Q: What chemical problem does this site on bacterial 3-dehydroquinate dehydratase pose for a 72-residue minibinder?

The target is: MKIAIVNGPNMNLLGLRETGIYGTVTWKQIEDRLNKLAGEWQVDVLFFQSNHEGEIVDFIQQQLHALDGVVINPAGFSKTGYSILDALTAVGIPYVEVHMSNIFERGGWHAESIFFANAVGHVIGLKANVYELGLRGIMQHVKEQRTSISGKEWRTGAH

The starting binder is: QKSSNKIVIALFPKDDKAKLYSITIMFGDEVVESKRPLSEKEAKKFAKKSAKDKGYSQKTAVKLLEYLLEEN

The predicted pose of the binder on its target:
Amino acid sequence: MKIAIVNGPNMNLLGLRETGIYGTVTWKQIEDRLNKLAGEWQVDVLFFQSNHEGEIVDFIQQQLHALDGVVINPAGFSKTGYSILDALTAVGIPYVEVHMSNIFERGGWHAESIFFANAVGHVIGLKANVYELGLRGIMQHVKEQRTSISGKEWRTGAH
Amino acid sequence: QKSSNKIVIALFPKDDKAKLYSITIMFGDEVVESKRPLSEKEAKKFAKKSAKDKGYSQKTAVKLLEYLLEEN
Repeated sequence: MKIAIVNGPNMNLLGLRETGIYGTVTWKQIEDRLNKLAGEWQVDVLFFQSNHEGEIVDFIQQQLHALDGVVINPAGFSKTGYSILDALTAVGIPYVEVHMSNIFERGGWHAESIFFANAVGHVIGLKANVYELGLRGIMQHVKEQRTSISGKEWRTGAH
Repeated sequence: QKSSNKIVIALFPKDDKAKLYSITIMFGDEVVESKRPLSEKEAKKFAKKSAKDKGYSQKTAVKLLEYLLEEN
């Protein structure tokens, strides 16, 4: 099983600008934790981040036959990243959308993610643990889909 | 109550017709999962009870969940 963790704009700066009660966890520390969990959960994890919508599109297309699922934080592309959404839909890869958001200090953004309708799951919170739950959730979704297919059609060519 | 900034909620639709969801919540480093698909009302009750049991804000947990439910 191979899962991509995809980040939109500025997620490479995580932890470099945050101080105080929200902590200073960097993207590198999140990757290190997710790589540890990937080893424990026996899943191959790929990381990709870009400030450029087209690079995310190209990444998804290059993975056409390799990826089983995606965990995506669209970040600044949440309202505008239609080419990314179309790439995910056209390739047919299931995805979980994750957001690191302080919804208590901002109003109204939740209705405006273009990714919500087609996502197999949604994760929200203020902490980087959104990626852990996203990875857990997409893995469970993929396992359930494989079990359903295996239960229906898994016969050797014994006939 | 502990800080609301340590609550993360995952919501997975399991039955579109019945509007049932699988819910997973992290309170700090602790994971709490629904044991079966829940209705919207049951999911809010689950989030509220789980937050209370873990010493976290019930209001925050329910608000995060309600945020996710408005998009489904």

A: The binder has to satisfy the backbone hydrogen bonds of a strand edge, at target H122 and I124, while covering the nonpolar surface around it. Nearby, a target helix presents L133 alongside charged R136 and E144, and target loops contribute I103, F104 and W109. Every structure and outcome here comes from computational prediction, not measurement.

Q: Do the binder changes A10→L and T60→I push affinity up or down?

A: Far down, in the prediction, with no reliable pose. Binder A10 sits on the first strand against target V123 and L133, while T60, on the second helix, only grazes target F104. Leucine may be too bulky, but the two changes can't be separated.

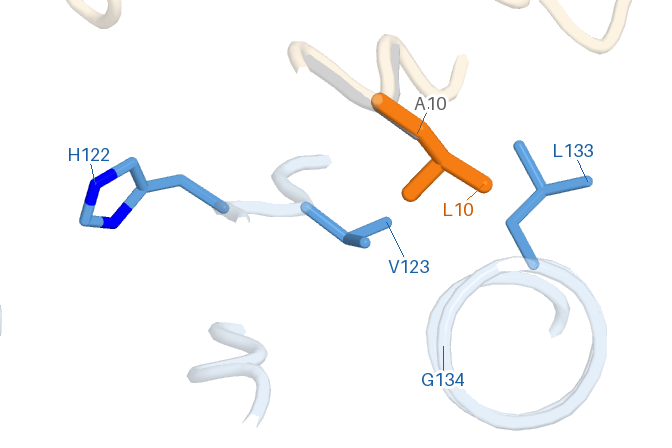
A10→L is overlaid on the earlier pose, with the old side chain gray, the new one orange, and target H122, V123 and L133 blue. Each close-up shows one of several predicted models, with close polar atoms joined by dashes; a bond that most other predictions lack is treated as absent in the text.

Q: Does the mutant with P13→V and G28→L hold onto the target as well as the start?

A: No, its modelled hold is far weaker and its placement uncertain. Binder P13 brushes target V120 and G121, and the backbone of loop residue G28 hydrogen-bonds to target N129. Replacing proline and glycine may disturb the local backbone shape.

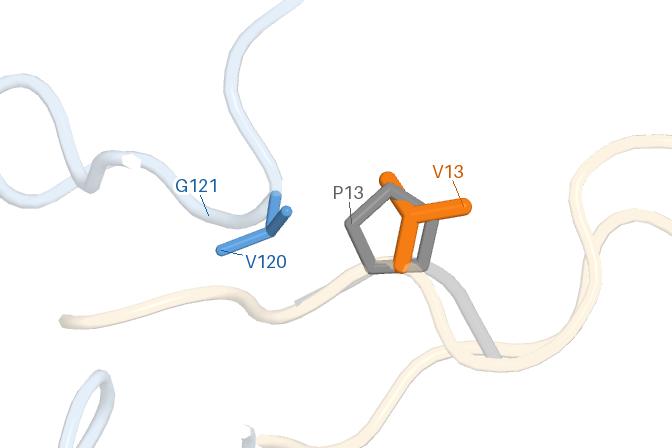
P13→V is overlaid on the earlier pose beside target V120 and G121.

Q: What is the verdict on M26→Y with N72→Y: tighter, looser or the same?

A: Much looser, as computed, with no dependable pose. Binder M26, on the second strand, lies against target N129, E132 and L133, where a rigid ring may fit less well than flexible methionine. Terminal N72 hardly reaches target H122, though its change could also matter.

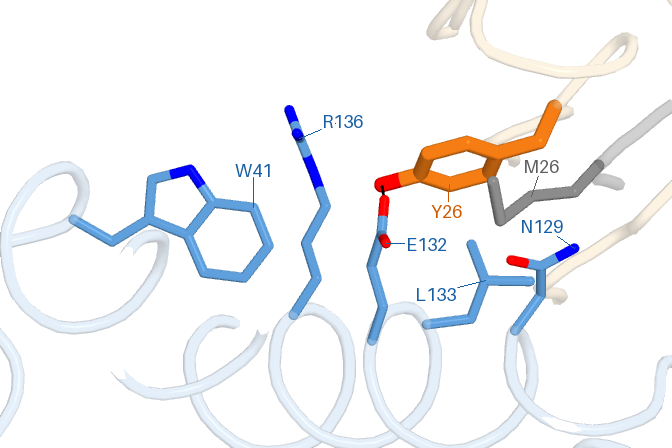
M26→Y is shown with target N129, E132, L133 and R136.

Q: Is E71→R likely to reinforce the interaction?

A: Yes, it is predicted to, making this the best design so far. On the binder's second helix, E71 touches target H110, A111 and F116, and arginine keeps H110 and F116. Elsewhere, binder V31 gains target R136 and binder M26 loses target L133. These contacts don't clearly explain the gain.

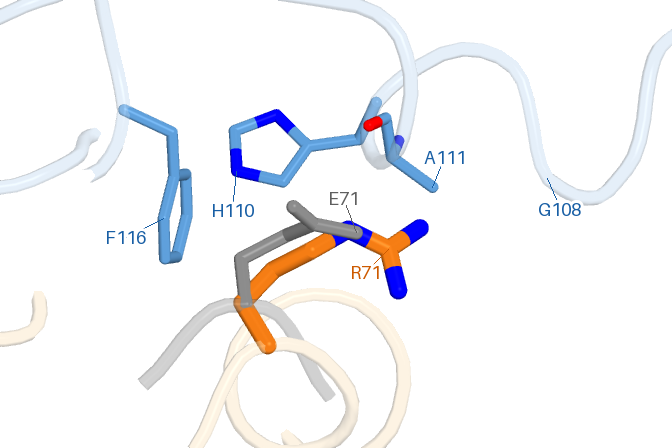
E71→R is shown with target H110, A111 and F116.

Q: With R71 carried forward, do A10→L and E33→D enhance binding?

A: No, predicted binding falls sharply, and no trustworthy complex emerges. Binder E33, on the third strand, forms a salt bridge with target R136, and aspartate keeps the charge with less reach. A10→L again accompanies a large loss, suggesting crowding against target V123 and L133.

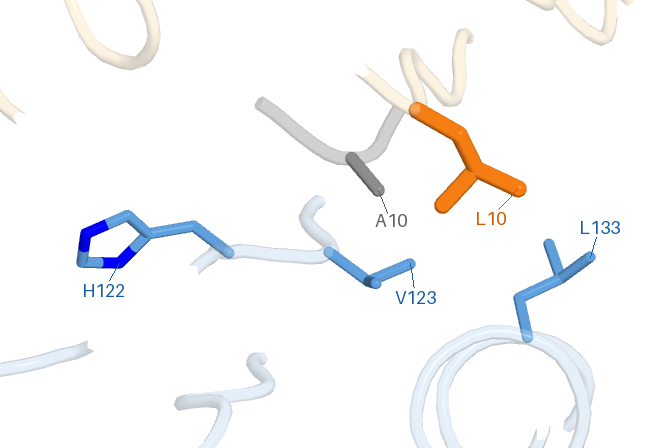
A10→L is shown with target H122, V123 and L133.

Q: Would ordering L11→F with E33→P give me a better binder?

A: No, a far worse one is expected, with no settled pose. Binder L11 pairs backbone to backbone with target H122, which phenylalanine could in principle still do. Proline removes the charge facing target R136 and, lacking an amide hydrogen, may disrupt the binder's sheet.

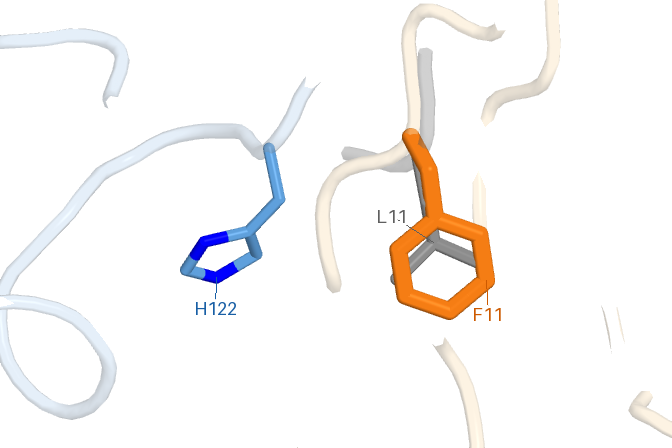
L11→F is overlaid on the earlier pose beside target H122.

Q: Which way do F12→E and R71→E move affinity?

A: Steeply down, by prediction, leaving the pose unresolved. Binder F12 rests on target V96, V120, G121 and G137, a nonpolar patch where burying a carboxylate should be costly. R71→E merely restores the starting residue, which allows a defined complex, so F12→E is the likely cause of the lost pose.

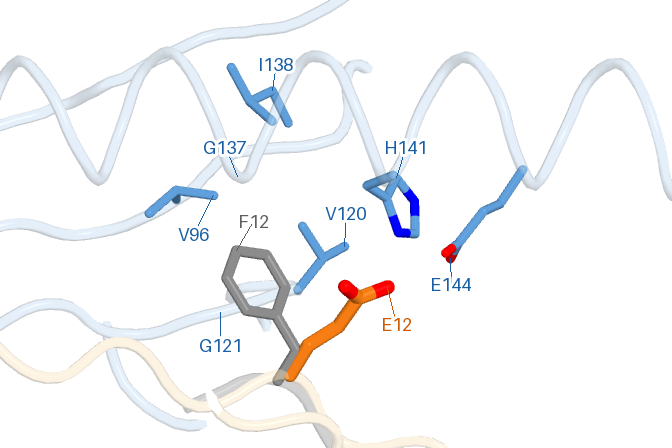
F12→E is overlaid on the earlier pose among target V96, V120, G121 and G137.

Q: Does the mutant with K6→D and N72→Q hold on as well as the best design so far?

A: Yes, and far better in the model, so both changes join R71. Binder loop residue K6 has no steady contact, whereas D6 lies against target K127, where a negative charge plausibly suits better than a positive one. Binder Q72 only skims target F116 and H122, and M26 regains target L133. Neither change can take sole credit.

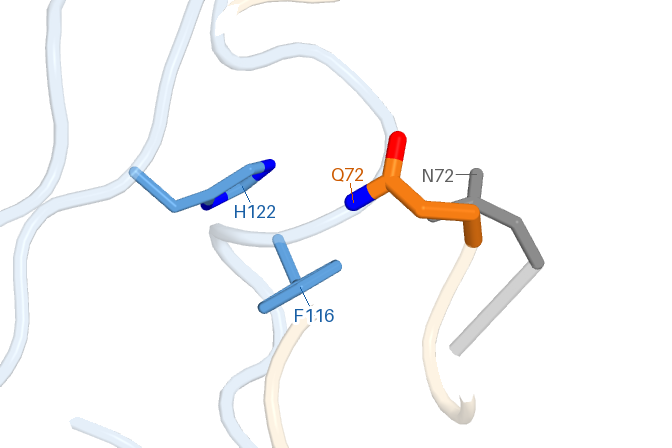
N72→Q is shown with target F116 and H122.

Q: Is binding tighter, looser or the same with L11→Q and L68→E?

A: Far looser, as predicted, with no convincing placement. Binder L68, on the second helix, covers target I124, a poor partner for a charge. Glutamine might also unsettle the strand that pairs with target H122.

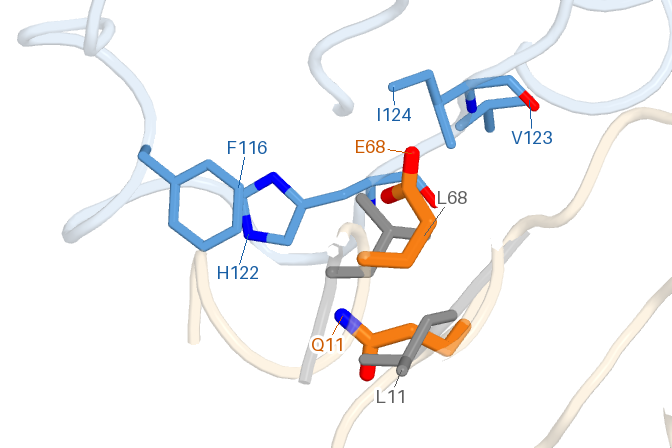
L68→E and L11→Q are overlaid on the earlier pose near target F116, H122 and I124.

Q: Are I7→E and L64→R likely to strengthen the interaction?

A: No, they are predicted to undermine it. Binder position 7 only brushes target I124, G125 and L126 either way. Binder L64 touches target I103 and I124, while arginine keeps I103 but trades I124 for F104. Losing nonpolar cover on the target strand may contribute.

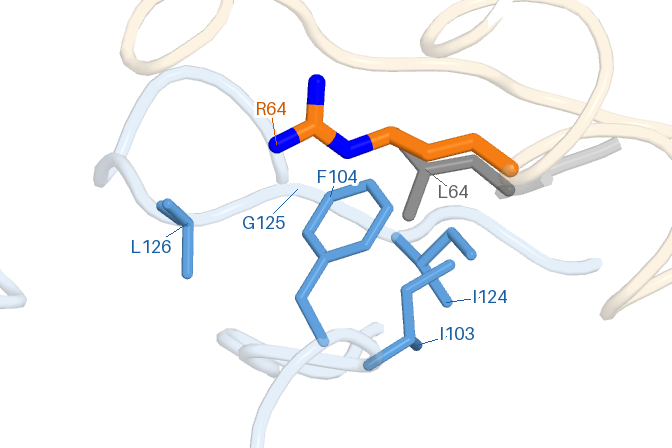
L64→R is shown with target I103, F104 and I124.

Q: Does the mutant with P13→D and T60→V enhance binding?

A: No, it greatly reduces computed binding. Binder position 60 meets target F104 with either residue, and position 13 loses only a faint contact with target G121. The contacts leave so large a drop unexplained.

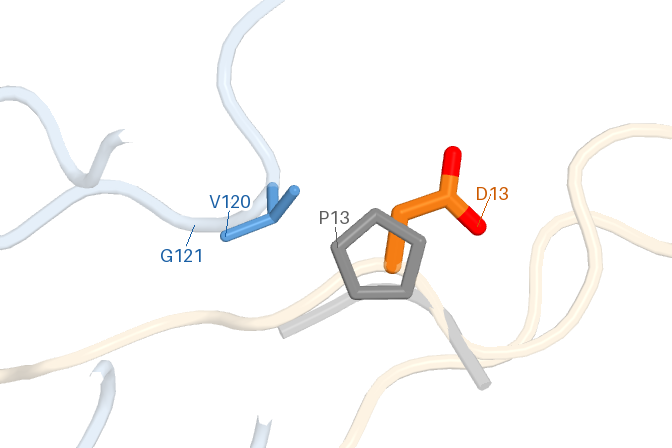
P13→D is shown with target V120 and G121.

Q: Would I get a better binder by ordering F12→V with K63→I?

A: No, the prediction is much worse, and the pose unreliable. Valine probably can't span the patch that binder F12 covers between target V96 and G137. Binder K63 lies along target I103 and F104, and branched isoleucine may suit that helical position less well.

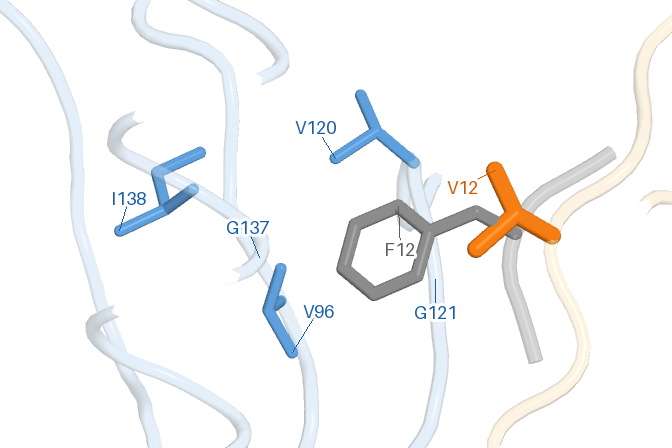
F12→V is shown with target V96, V120, G121 and G137.

Q: In your opinion, do L11→I and E33→A send affinity up or down?

A: Down, as modelled. Binder I11 keeps the backbone hydrogen bond to target H122 and adds packing there, but A33 loses the salt bridge to target R136. That loss is a plausible cause, though it isn't isolated.

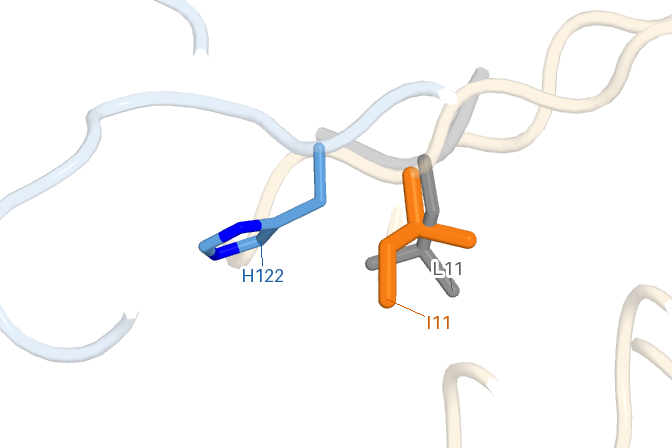
L11→I is shown with target H122.

Q: With T24→E and Y67→N, does the binder keep its grip?

A: No, its predicted grip is far weaker, with no clear docking position. Binder T24 touches target L133, and binder Y67 touches target I124. A charge and a short amide both seem poor matches for those hydrocarbon side chains.

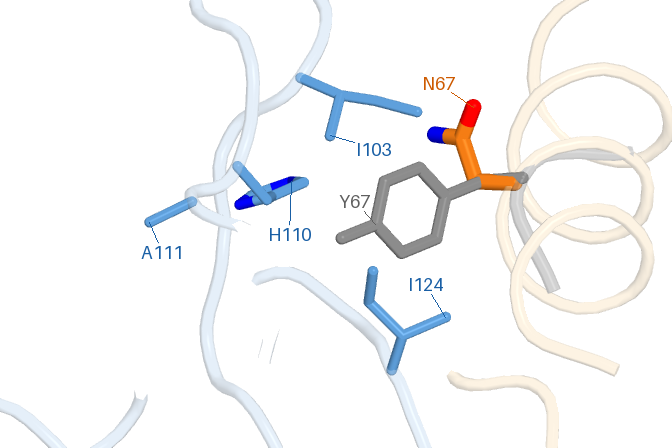
Y67→N is overlaid on the earlier pose near target I103, H110, A111 and I124.

Q: What is your verdict on I9→H with M26→Y?

A: Much looser, in the prediction, and without a credible pose. Binder I9 pairs with the backbone of target I124, and histidine may support that strand less well. Both mutants containing M26→Y fare badly, which casts suspicion on tyrosine against the target helix without proving it responsible.

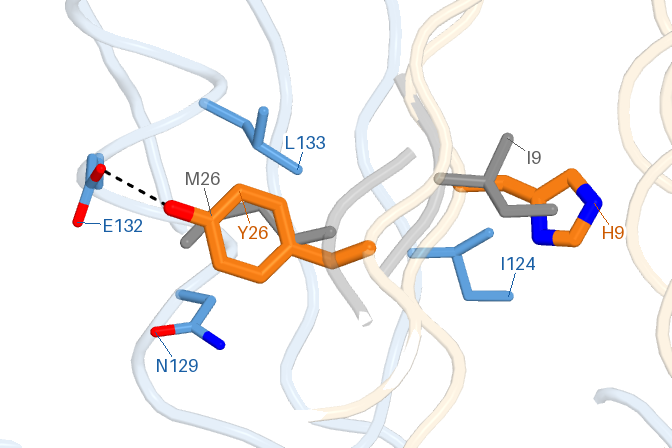
M26→Y and I9→H are shown with target I124, N129, E132 and L133.

Q: Should I expect I7→L and V8→M to reinforce the interaction?

A: No, the modelled interaction is greatly weakened. Binder position 7 stays marginal. Binder V8 touches target N129, V130 and L133, whereas methionine leaves L133 and reaches G125 and K127. Binder T24 also loses target L133, and G28 its hydrogen bond to target N129, so the longer side chain may displace its neighbours.

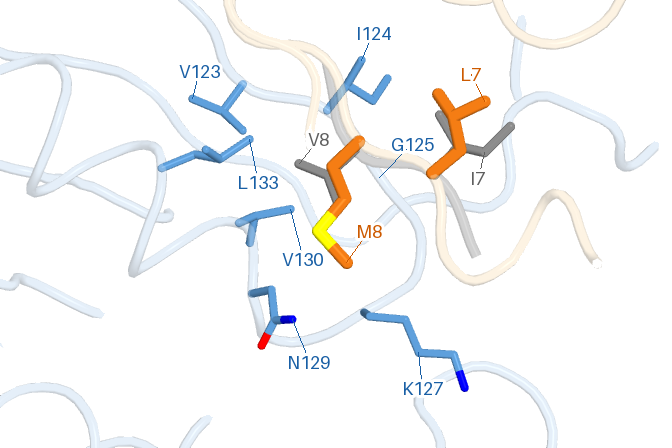
V8→M and I7→L are shown with target G125, K127, N129, V130 and L133.

Q: Does E33→D alone enhance binding?

A: No, predicted binding is about the same, so E33 stays. Aspartate preserves the salt bridge to target R136, suggesting that either acid has enough reach. This also points to A10→L as the problem in their earlier pairing, although the background differs.

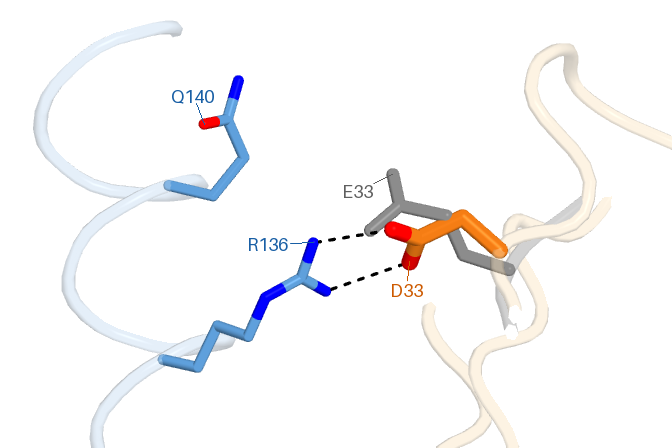
E33→D is shown with target R136 and Q140.

Q: Would ordering V8→A with T24→W give me a better binder than I have now?

A: Yes, a better one is predicted, and both changes are kept. Binder T24 touches only target L133, while tryptophan extends across L133, R136, G137 and Q140. Binder A8 gives up target L133 but retains N129 and V130. Elsewhere, binder D6 gains a hydrogen bond to target N129, and F12 loses target V96 and V120. Broader cover of the target helix may outweigh the losses, but the changes' shares are unknown.

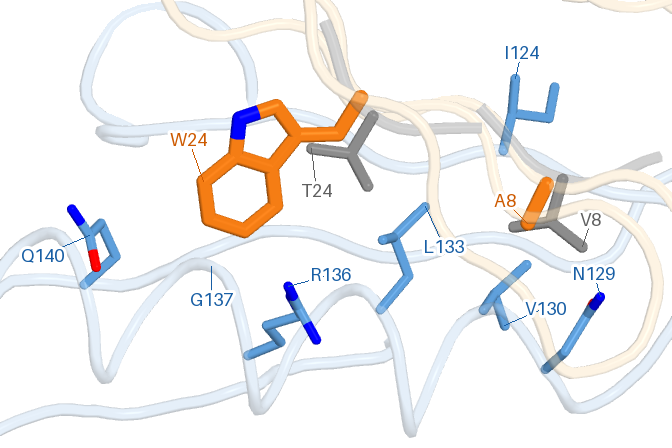
V8→A and T24→W are shown with target N129, V130, L133, R136, G137 and Q140.

Q: Which design is best overall?

A: The one carrying K6→D, V8→A, T24→W, E71→R and N72→Q. It is predicted to bind far better than the start, with a confidently modelled interface.

Its sequence is: QKSSNDIAIALFPKDDKAKLYSIWIMFGDEVVESKRPLSEKEAKKFAKKSAKDKGYSQKTAVKLLEYLLERQ

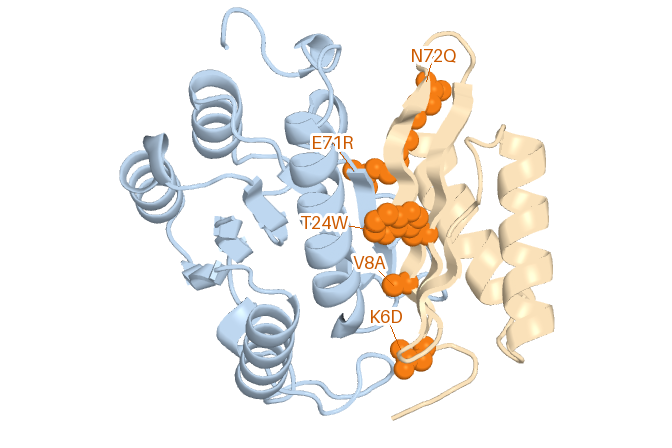
The whole final complex shows the target in pale blue and the binder in pale orange, with side chains that differ from the start as orange spheres.

Q: What does this target want from a binder?

A: The predictions favor a strand whose I9 and L11 pair with the backbone of target I124 and H122, with small side chains at binder positions 8 and 10 and phenylalanine at 12. Against the target helix, they favor the binder's broad W24 and flexible M26. On the binder's second helix, L64, Y67 and L68 supply nonpolar cover for target I124, while R71 hydrogen-bonds to the backbone of target A111.

Around that core, they favor complementary polar groups: binder D6 near target K127 and N129, binder K14 opposite target E144, and an acid at binder position 33 for target R136.

They disfavor added bulk at binder positions 8 and 10, a smaller or charged residue at 12, tyrosine at 26, charges at 64 and 68, and replacing P13 or G28. Most of those warnings come from paired changes, so each is tentative for any single position.